The only tryptophan in the target, the bacterial UPF0102 protein GW756_04185, sits on a loop beside an arginine. Together with the hydrophobic end of the preceding helix and a nearby strand, it forms the site for an 86-residue minibinder.

Target sequence: MSKSKLLGAEGEDYAAYYLKLKGKEIIARNVHASGGELDIIAYDKSSDVFLLIEVKTRSDESFAQGVEAVGRSKQKKMEKAAAHFFLHILRWPQMPVYEIHALVLTAGIGNGEFNVQYYDDLS

Starting binder: MTPDELFEDIIENPPDYVLDFSGDEPGLEQALLLAIRITQFGGIKDVEKIKEYVKEAMPNVSEENMEQVEILMKKYIEYVKEKENQ

Structure prediction before any mutation:
């Protein structure tokens, strides 16, 4: 397994941990469909909103601009995977209220921790 | 952990359990969790349909694990129906 693939896997685990610390319930991870993929689906009980979350892992904070992390093409792929999950896998009659968020992680401490930049409501 | 113990732990501690589609061969925990979520979110209470939907989403789940899913989901659906009647 390449170093960048190992770093990405640690990043996704850390993202799930971070979201739990922020009081979110993690519903599903690594959802994929034809033409779609989605790293994390979480649920925010306080607002009754599902969160579709892209996780990006970077080695250098100097390029950490969250707006560039999830463009419209990526958002469409995330929405395809979410539709597959809620409508096809879980058999819900319709999509729930959802938001698209990004969680940008920068590795630099060397102890399995990441610096977190969180970007909400990108849609 | 036995299948019955796993089932009860999922019911009692829902936030501890996360569906994760990264694996090539999901075990009993993932298959049972998906089955429970299909009933909880989709309202489906037909065990044969639940098995079909789990197998579609997780085609590599073993026959032994699907048998346990069937047994445990019959118990779960009875529990849900009793709760709705109270």
């Amino acid at each position: 397994m390449s170093k960048s693939k190992l770093l990405g896997a640690e990043g996704e685990d850390y993202a799930a941990y971070y979201l739990k610390l922020k009081g979110k319930e993690i519903i599903a991870r690594n959802v994929h469909a034809s033409g779609g993929e989605l790293d994390i689906i979480a649920y925010d009980k306080s607002s009754d909103v599902f969160l579709l979350i892209e996780v990006k892992t970077r080695s250098d904070e100097s390029f950490a601009q969250g707006v560039e992390a999830v463009g419209r093409s990526k958002q469409k792929k995330m929405e395809k995977a979410a539709a597959h999950f809620f409508l096809h896998i879980l058999r819900w009659p319709q999509m729930p209220v959802y938001e698209i968020h990004a969680l940008v992680l920068t590795a630099g401490i060397g102890n399995g921790e990441f610096n977190v930049q969180y970007y909400d409501d990108l849609s | 952990m036995t299948p019955d113990e796993l089932f009860e732990d999922i019911i009692e501690n829902p936030p501890d359990y996360v569906l994760d589609f990264s694996g090539d061969e999901p075990g009993l925990e993932q298959a049972l969790l998906l089955a429970i979520r299909i009933t909880q979110f989709g309202g489906i209470k037909d065990v044969e349909k639940i098995k079909e939907y789990v197998k579609e989403a997780m085609p590599n789940v073993s026959e032994e694990n699907m048998e346990q899913v069937e047994i445990l989901m019959k118990k779960y659906i009875e529990y849900v129906k009793e709760k709705e009647n109270q």

The binder's loop at V18 to S22 runs along target I26 to V31, while its second and third helices face target I89 to W92. All structures and binding changes here are computed predictions rather than laboratory observations. Each mutant carries substitutions in the binder and is compared with the working design, the best so far.

## Mutant 1

What does A57G in helix 3 do?

Result: Predicted binding is reduced. Binder A57 rests against target I89, whereas glycine makes no steady contact, and binder I38 also loses target L90. The methyl group probably both covers a hydrophobic spot and steadies the helix.

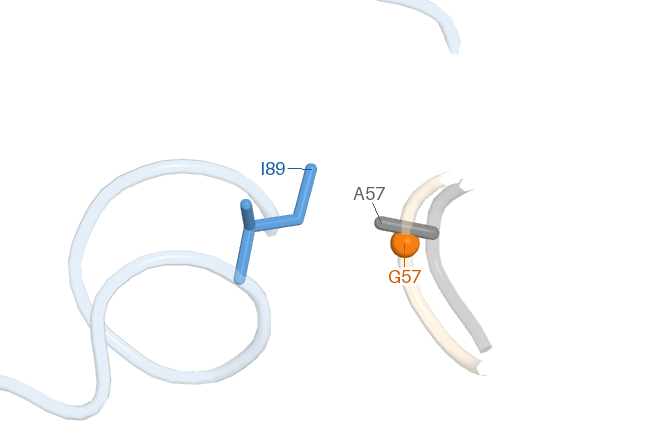
A57G beside target I89, with the old side chain gray, the new one orange and target residues blue. Here and below, any dashes link polar atoms that lie close in one sampled model; the text goes by what most predictions agree on, which may be fewer bonds.

## Mutant 2

How does L34V/F41V/Y53Q fare?

Result: It falls far behind in the prediction, with no reliable placement on the target. The original side chains cover target I89 (binder L34), L90 and W92 (binder F41), and R91 (binder Y53). Shrinking all three may remove too much packing, but their effects cannot be separated.

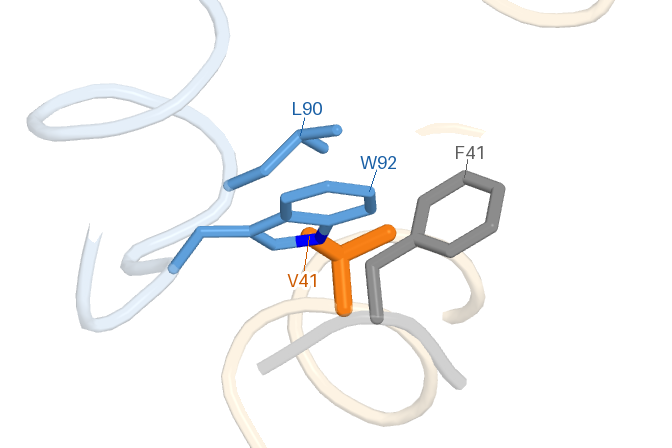
F41V, overlaid on the earlier pose, with target L90 and W92.

## Mutant 3

What follows from L19Y/G42K/Y53W?

Result: Affinity is expected to drop sharply, and the bound arrangement is uncertain. Binder L19 normally forms backbone hydrogen bonds with target I27 and R29 and contacts A28 and F85. Binder G42 grazes target L90 to W92, and binder Y53 meets R91. Every replacement is larger, so crowding is plausible.

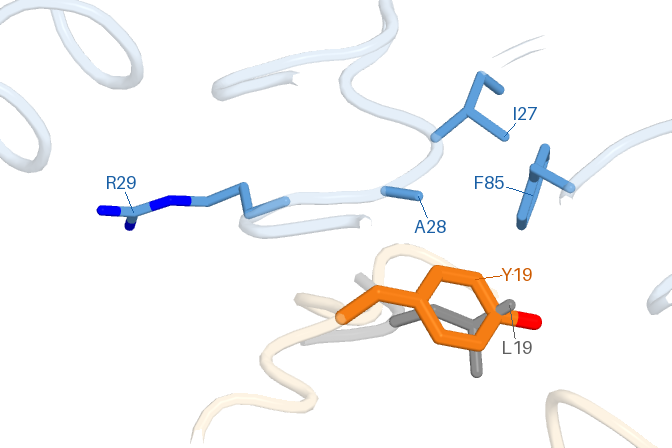
L19Y, overlaid on the earlier pose, with target I27, A28, R29 and F85.

## Mutant 4

What is the effect of F41A in helix 2?

Result: Predicted binding is improved, and F41A enters the working design. Alanine still touches target W92 but gives up phenylalanine's packing on L90 and its backbone hydrogen bond to W92. Lost contacts do not explain a gain; perhaps the rigid ring fits awkwardly here.

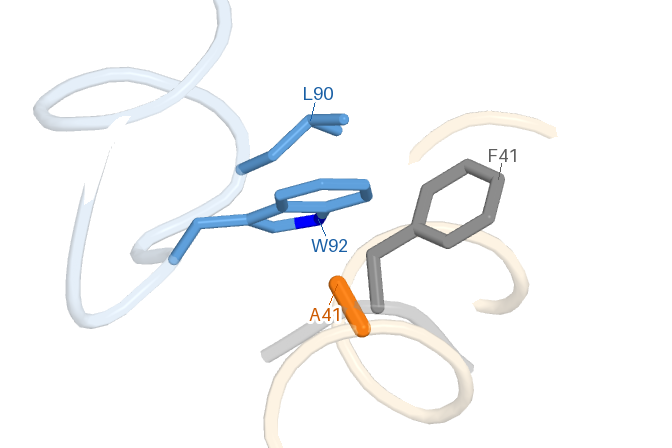
F41A with target L90 and W92.

## Mutant 5

How does the interface respond to D20R in the loop?

Result: The substitution is predicted to diminish binding greatly, leaving no dependable pose. Binder D20 hydrogen-bonds to target N30. Arginine replaces that short acceptor with a long, positive side chain, which neighboring target R29 may repel.

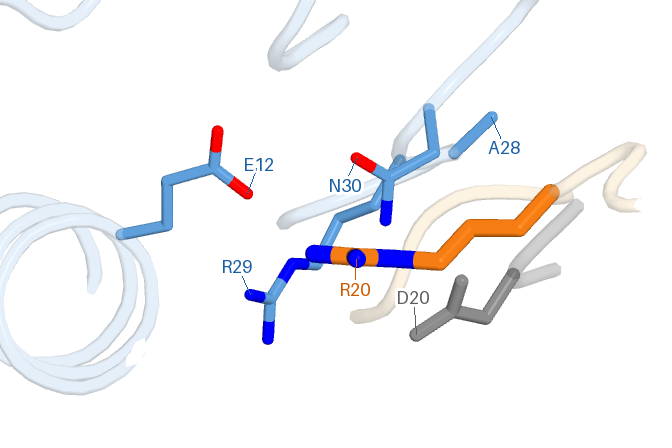
D20R, overlaid on the earlier pose, with target E12, A28, R29 and N30.

## Mutant 6

What happens with Y53I in helix 3?

Result: This mutant comes out behind in the prediction. Isoleucine still contacts target R91, but binder L19 loses its backbone bond to target I27, and binder I38 loses target L90. Tyrosine's flat ring may support the arginine better and help seat the whole binder.

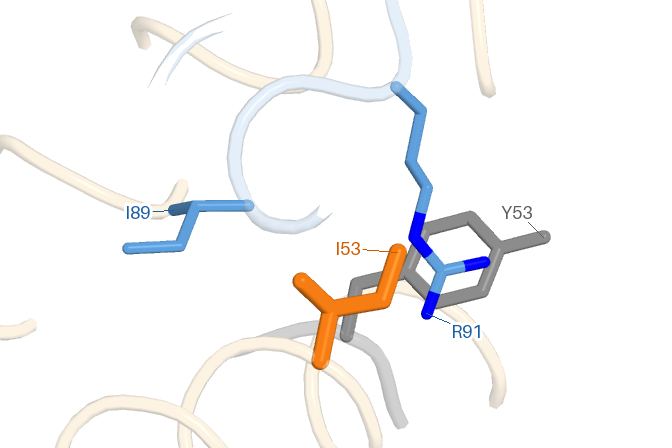
Y53I with target I89 and R91.

## Mutant 7

Where does I38F in helix 2 leave the design?

Result: Predicted binding is greatly reduced. Isoleucine packs against target L90, while phenylalanine reaches I89 and R91 as well. The wider contact does not account for the loss, though the ring may be too bulky to let the helix settle.

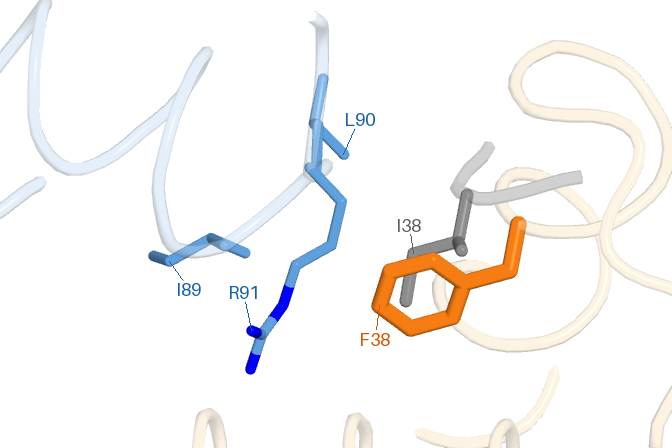
I38F with target I89, L90 and R91.

## Mutant 8

How does D20N/Y53F/A57F compare?

Result: It lands far behind in the prediction and finds no convincing docked position. The binder loses a charge beside target N30 and a hydroxyl near R91, and gains a ring where a methyl met I89. A clash at binder position 57 is possible, but untested alone.

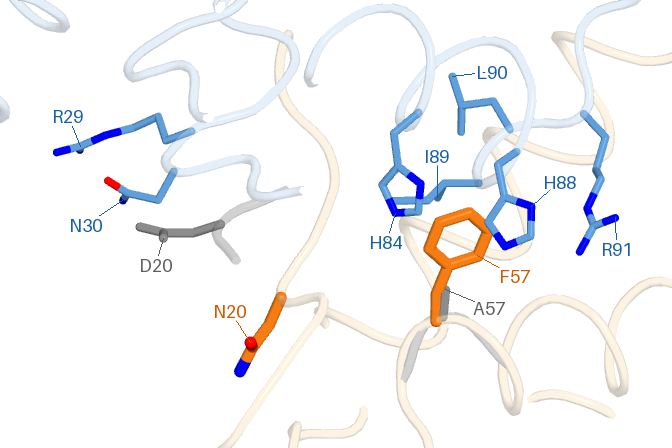
A57F and D20N, overlaid on the earlier pose, with target R29, N30, H84 and H88 to R91.

## Mutant 9

What does F21L/I38V/A41L do?

Result: Predicted binding is essentially unchanged, so the working design stays. Binder L21 keeps target F85 and the backbone bond to R29, but loses V31 and I89. Binder V38 only brushes target L90, and binder V18 and L19 loosen their hold.

Meanwhile, binder L41 packs against target L90 and W92 and restores the backbone bond to W92. Binder R37 gains bonds to target E25 and I26, as does binder P15 to target K20. Gains and losses appear to cancel.

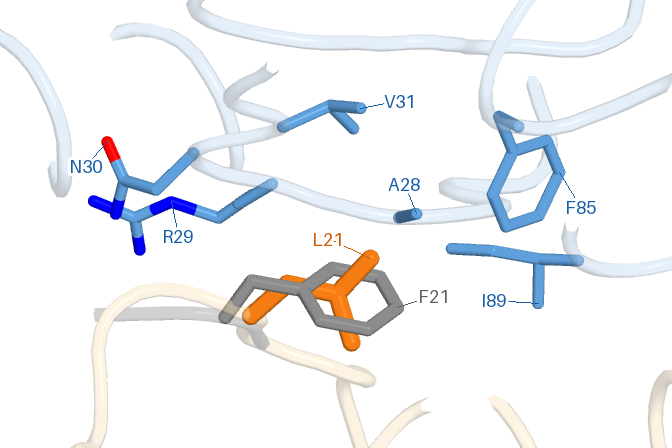
F21L with target A28 to V31, F85 and I89.

## Mutant 10

What comes of E56A in helix 3?

Result: A steep fall in affinity is expected, and the pose becomes unreliable. In the working design, binder E56 forms a salt bridge with target R91 and a hydrogen bond to H88. Alanine can make neither, which suggests that these interactions anchor the helix.

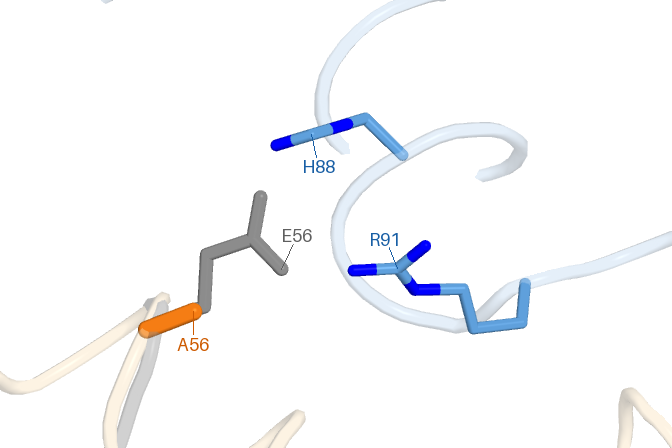
E56A, overlaid on the earlier pose, with target H88 and R91.

## Mutant 11

How does D20E/F21Y/I38W perform?

Result: Predicted binding is strongly reduced, with no trustworthy complex. The acid facing target N30 lengthens, the ring against target V31, F85 and I89 gains a hydroxyl, and tryptophan takes the place beside target L90. Excess bulk at binder position 38 would echo I38F, although any of the three could contribute.

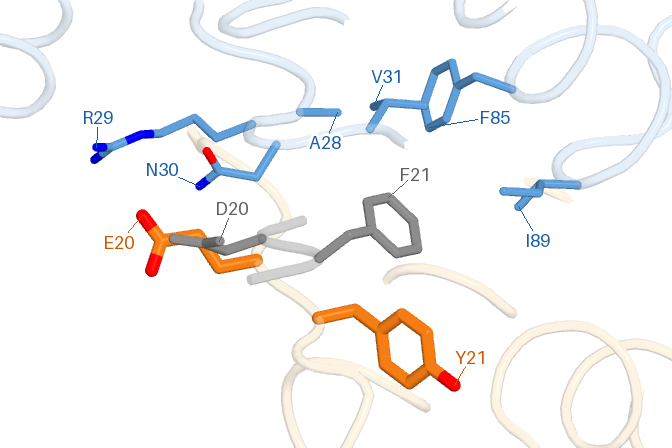
F21Y and D20E, overlaid on the earlier pose, with target A28 to V31, F85 and I89.

## Mutant 12

What does F21L do by itself?

Result: Alone, it is predicted to diminish binding markedly. Leucine retains target I89 but loses V31, F85 and the backbone bond to R29. Binder L34 and A57 also part from target I89. Phenylalanine seems to tie the target's strand and helix together, and the accompanying substitutions in mutant 9 presumably compensated for its absence.

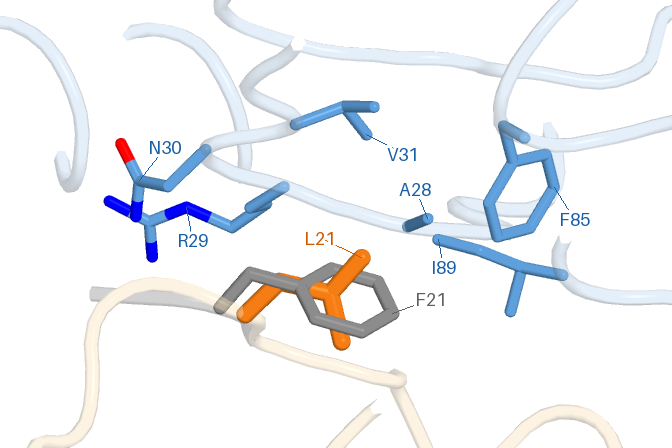
F21L with target A28 to V31, F85 and I89.

## Mutant 13

What is the outcome of G42S in helix 2?

Result: It is expected to enhance affinity, and G42S joins F41A in the working design. Glycine has no consistent target contact, whereas serine lies against target R91. A small side chain probably fills a gap and may also stiffen the helix.

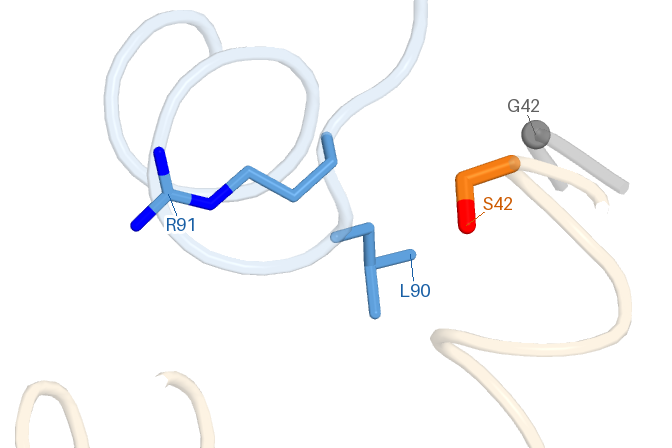
G42S with target L90 and R91.

## Mutant 14

Where does P15D/D20Q/A41T stand?

Result: It comes out about level in the prediction and is not kept. Binder Q20 preserves the hydrogen bond to target N30, so a charge there seems dispensable. Binder T41 gives up packing on target L90 but hydrogen-bonds to W92, and binder S42 bonds to L90's backbone. Possibly offsetting this, binder D15, whose proline predecessor skimmed target K20, sits near the like charge of target E25, and binder L19 loses its bond to target I27.

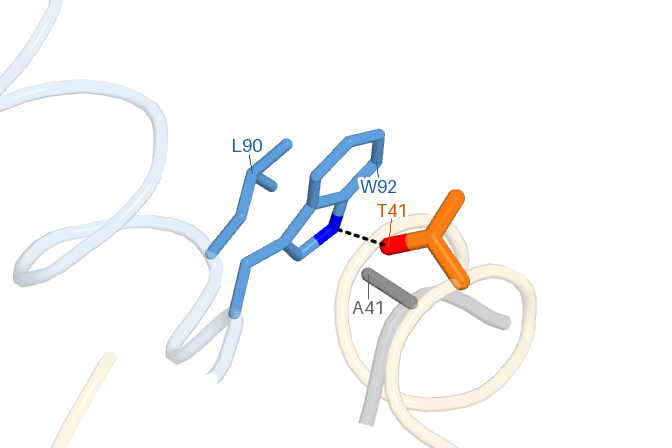
A41T with target L90 and W92.

## Mutant 15

What happens with F21L/E25D/Y53A?

Result: Predicted binding is severely reduced, and no pose can be trusted. Binder E25 has no steady target contact to lose. The likelier causes are the missing rings of binder F21, against target V31, F85 and I89, and binder Y53, against target R91. Replacing either alone has already lowered predicted binding.

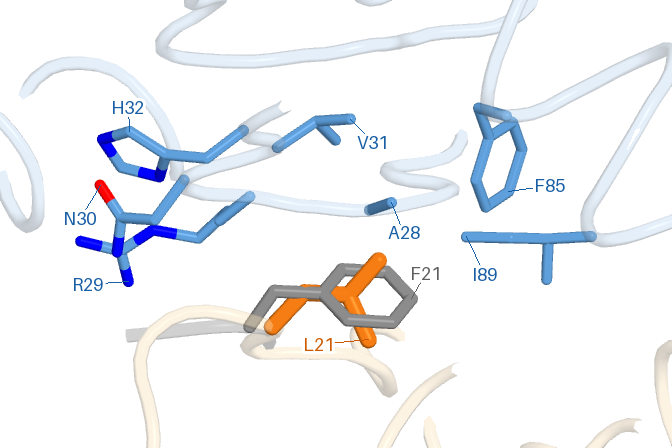
F21L, overlaid on the earlier pose, with target A28 to H32, F85 and I89.

## Mutant 16

How does P15E/I38L/A41L fare?

Result: The combination is predicted to boost binding and becomes the working design. Binder E15 makes a backbone hydrogen bond to target K20, which proline hardly reached. Binder L38 maintains contact with target L90, while binder L41 keeps L90 and exchanges packing on W92 for a backbone bond to it.

Salt bridges form from binder D20 to target R29 and from binder R37 to target E25. These may outweigh binder V18's lost packing on target I26 and A28 and binder L19's lost bond to target I27. No single substitution can be credited.

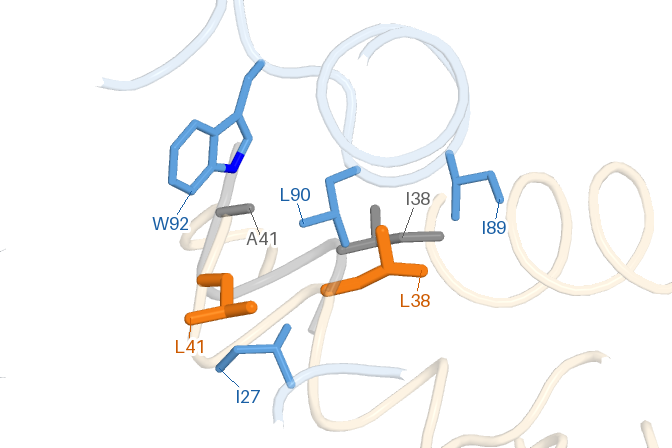
A41L and I38L with target I27, I89, L90 and W92.

## What the target wants

The best design overall is mutant 16, which differs from the start by P15E/I38L/F41L/G42S. It is predicted to bind far better, with a confidently modelled interface.

Final binder: MTPDELFEDIIENPEDYVLDFSGDEPGLEQALLLAIRLTQLSGIKDVEKIKEYVKEAMPNVSEENMEQVEILMKKYIEYVKEKENQ

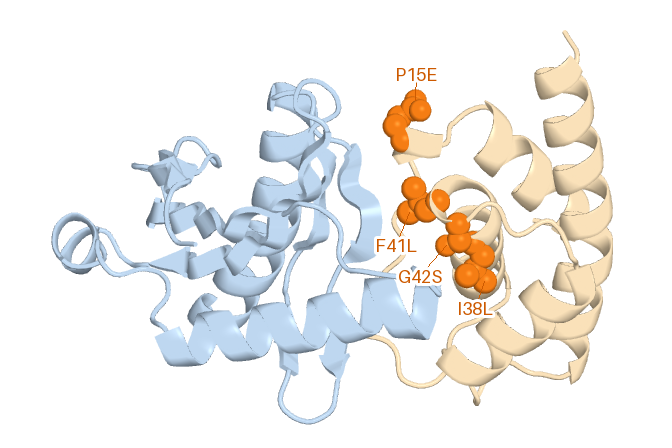
The final complex, with the target pale blue, the binder pale orange and side chains that differ from the start as orange spheres.

Along the target's strand, the predictions favor backbone pairing of binder L19 and F21 with target R29, and phenylalanine at 21 to span target V31, F85 and I89. Binder position 20 suits a hydrogen-bonding partner for target N30, with aspartate also able to pair with R29. In the final model, binder R37 engages target E25 to I27.

Around target I89 and L90, the predictions favor modest aliphatic side chains: leucine at binder positions 34, 38 and 41, and alanine at 57. Target R91 is best served by binder E56's negative charge and Y53's ring. A serine at binder position 42 also helps, and in the final model it hydrogen-bonds to target L90 and W92.

The predictions argue against arginine at binder position 20, aromatic rings at 38 and 41, glycine at 57, and giving up F21, Y53 or E56. Additional contact is favored only where the side chain appears to fit.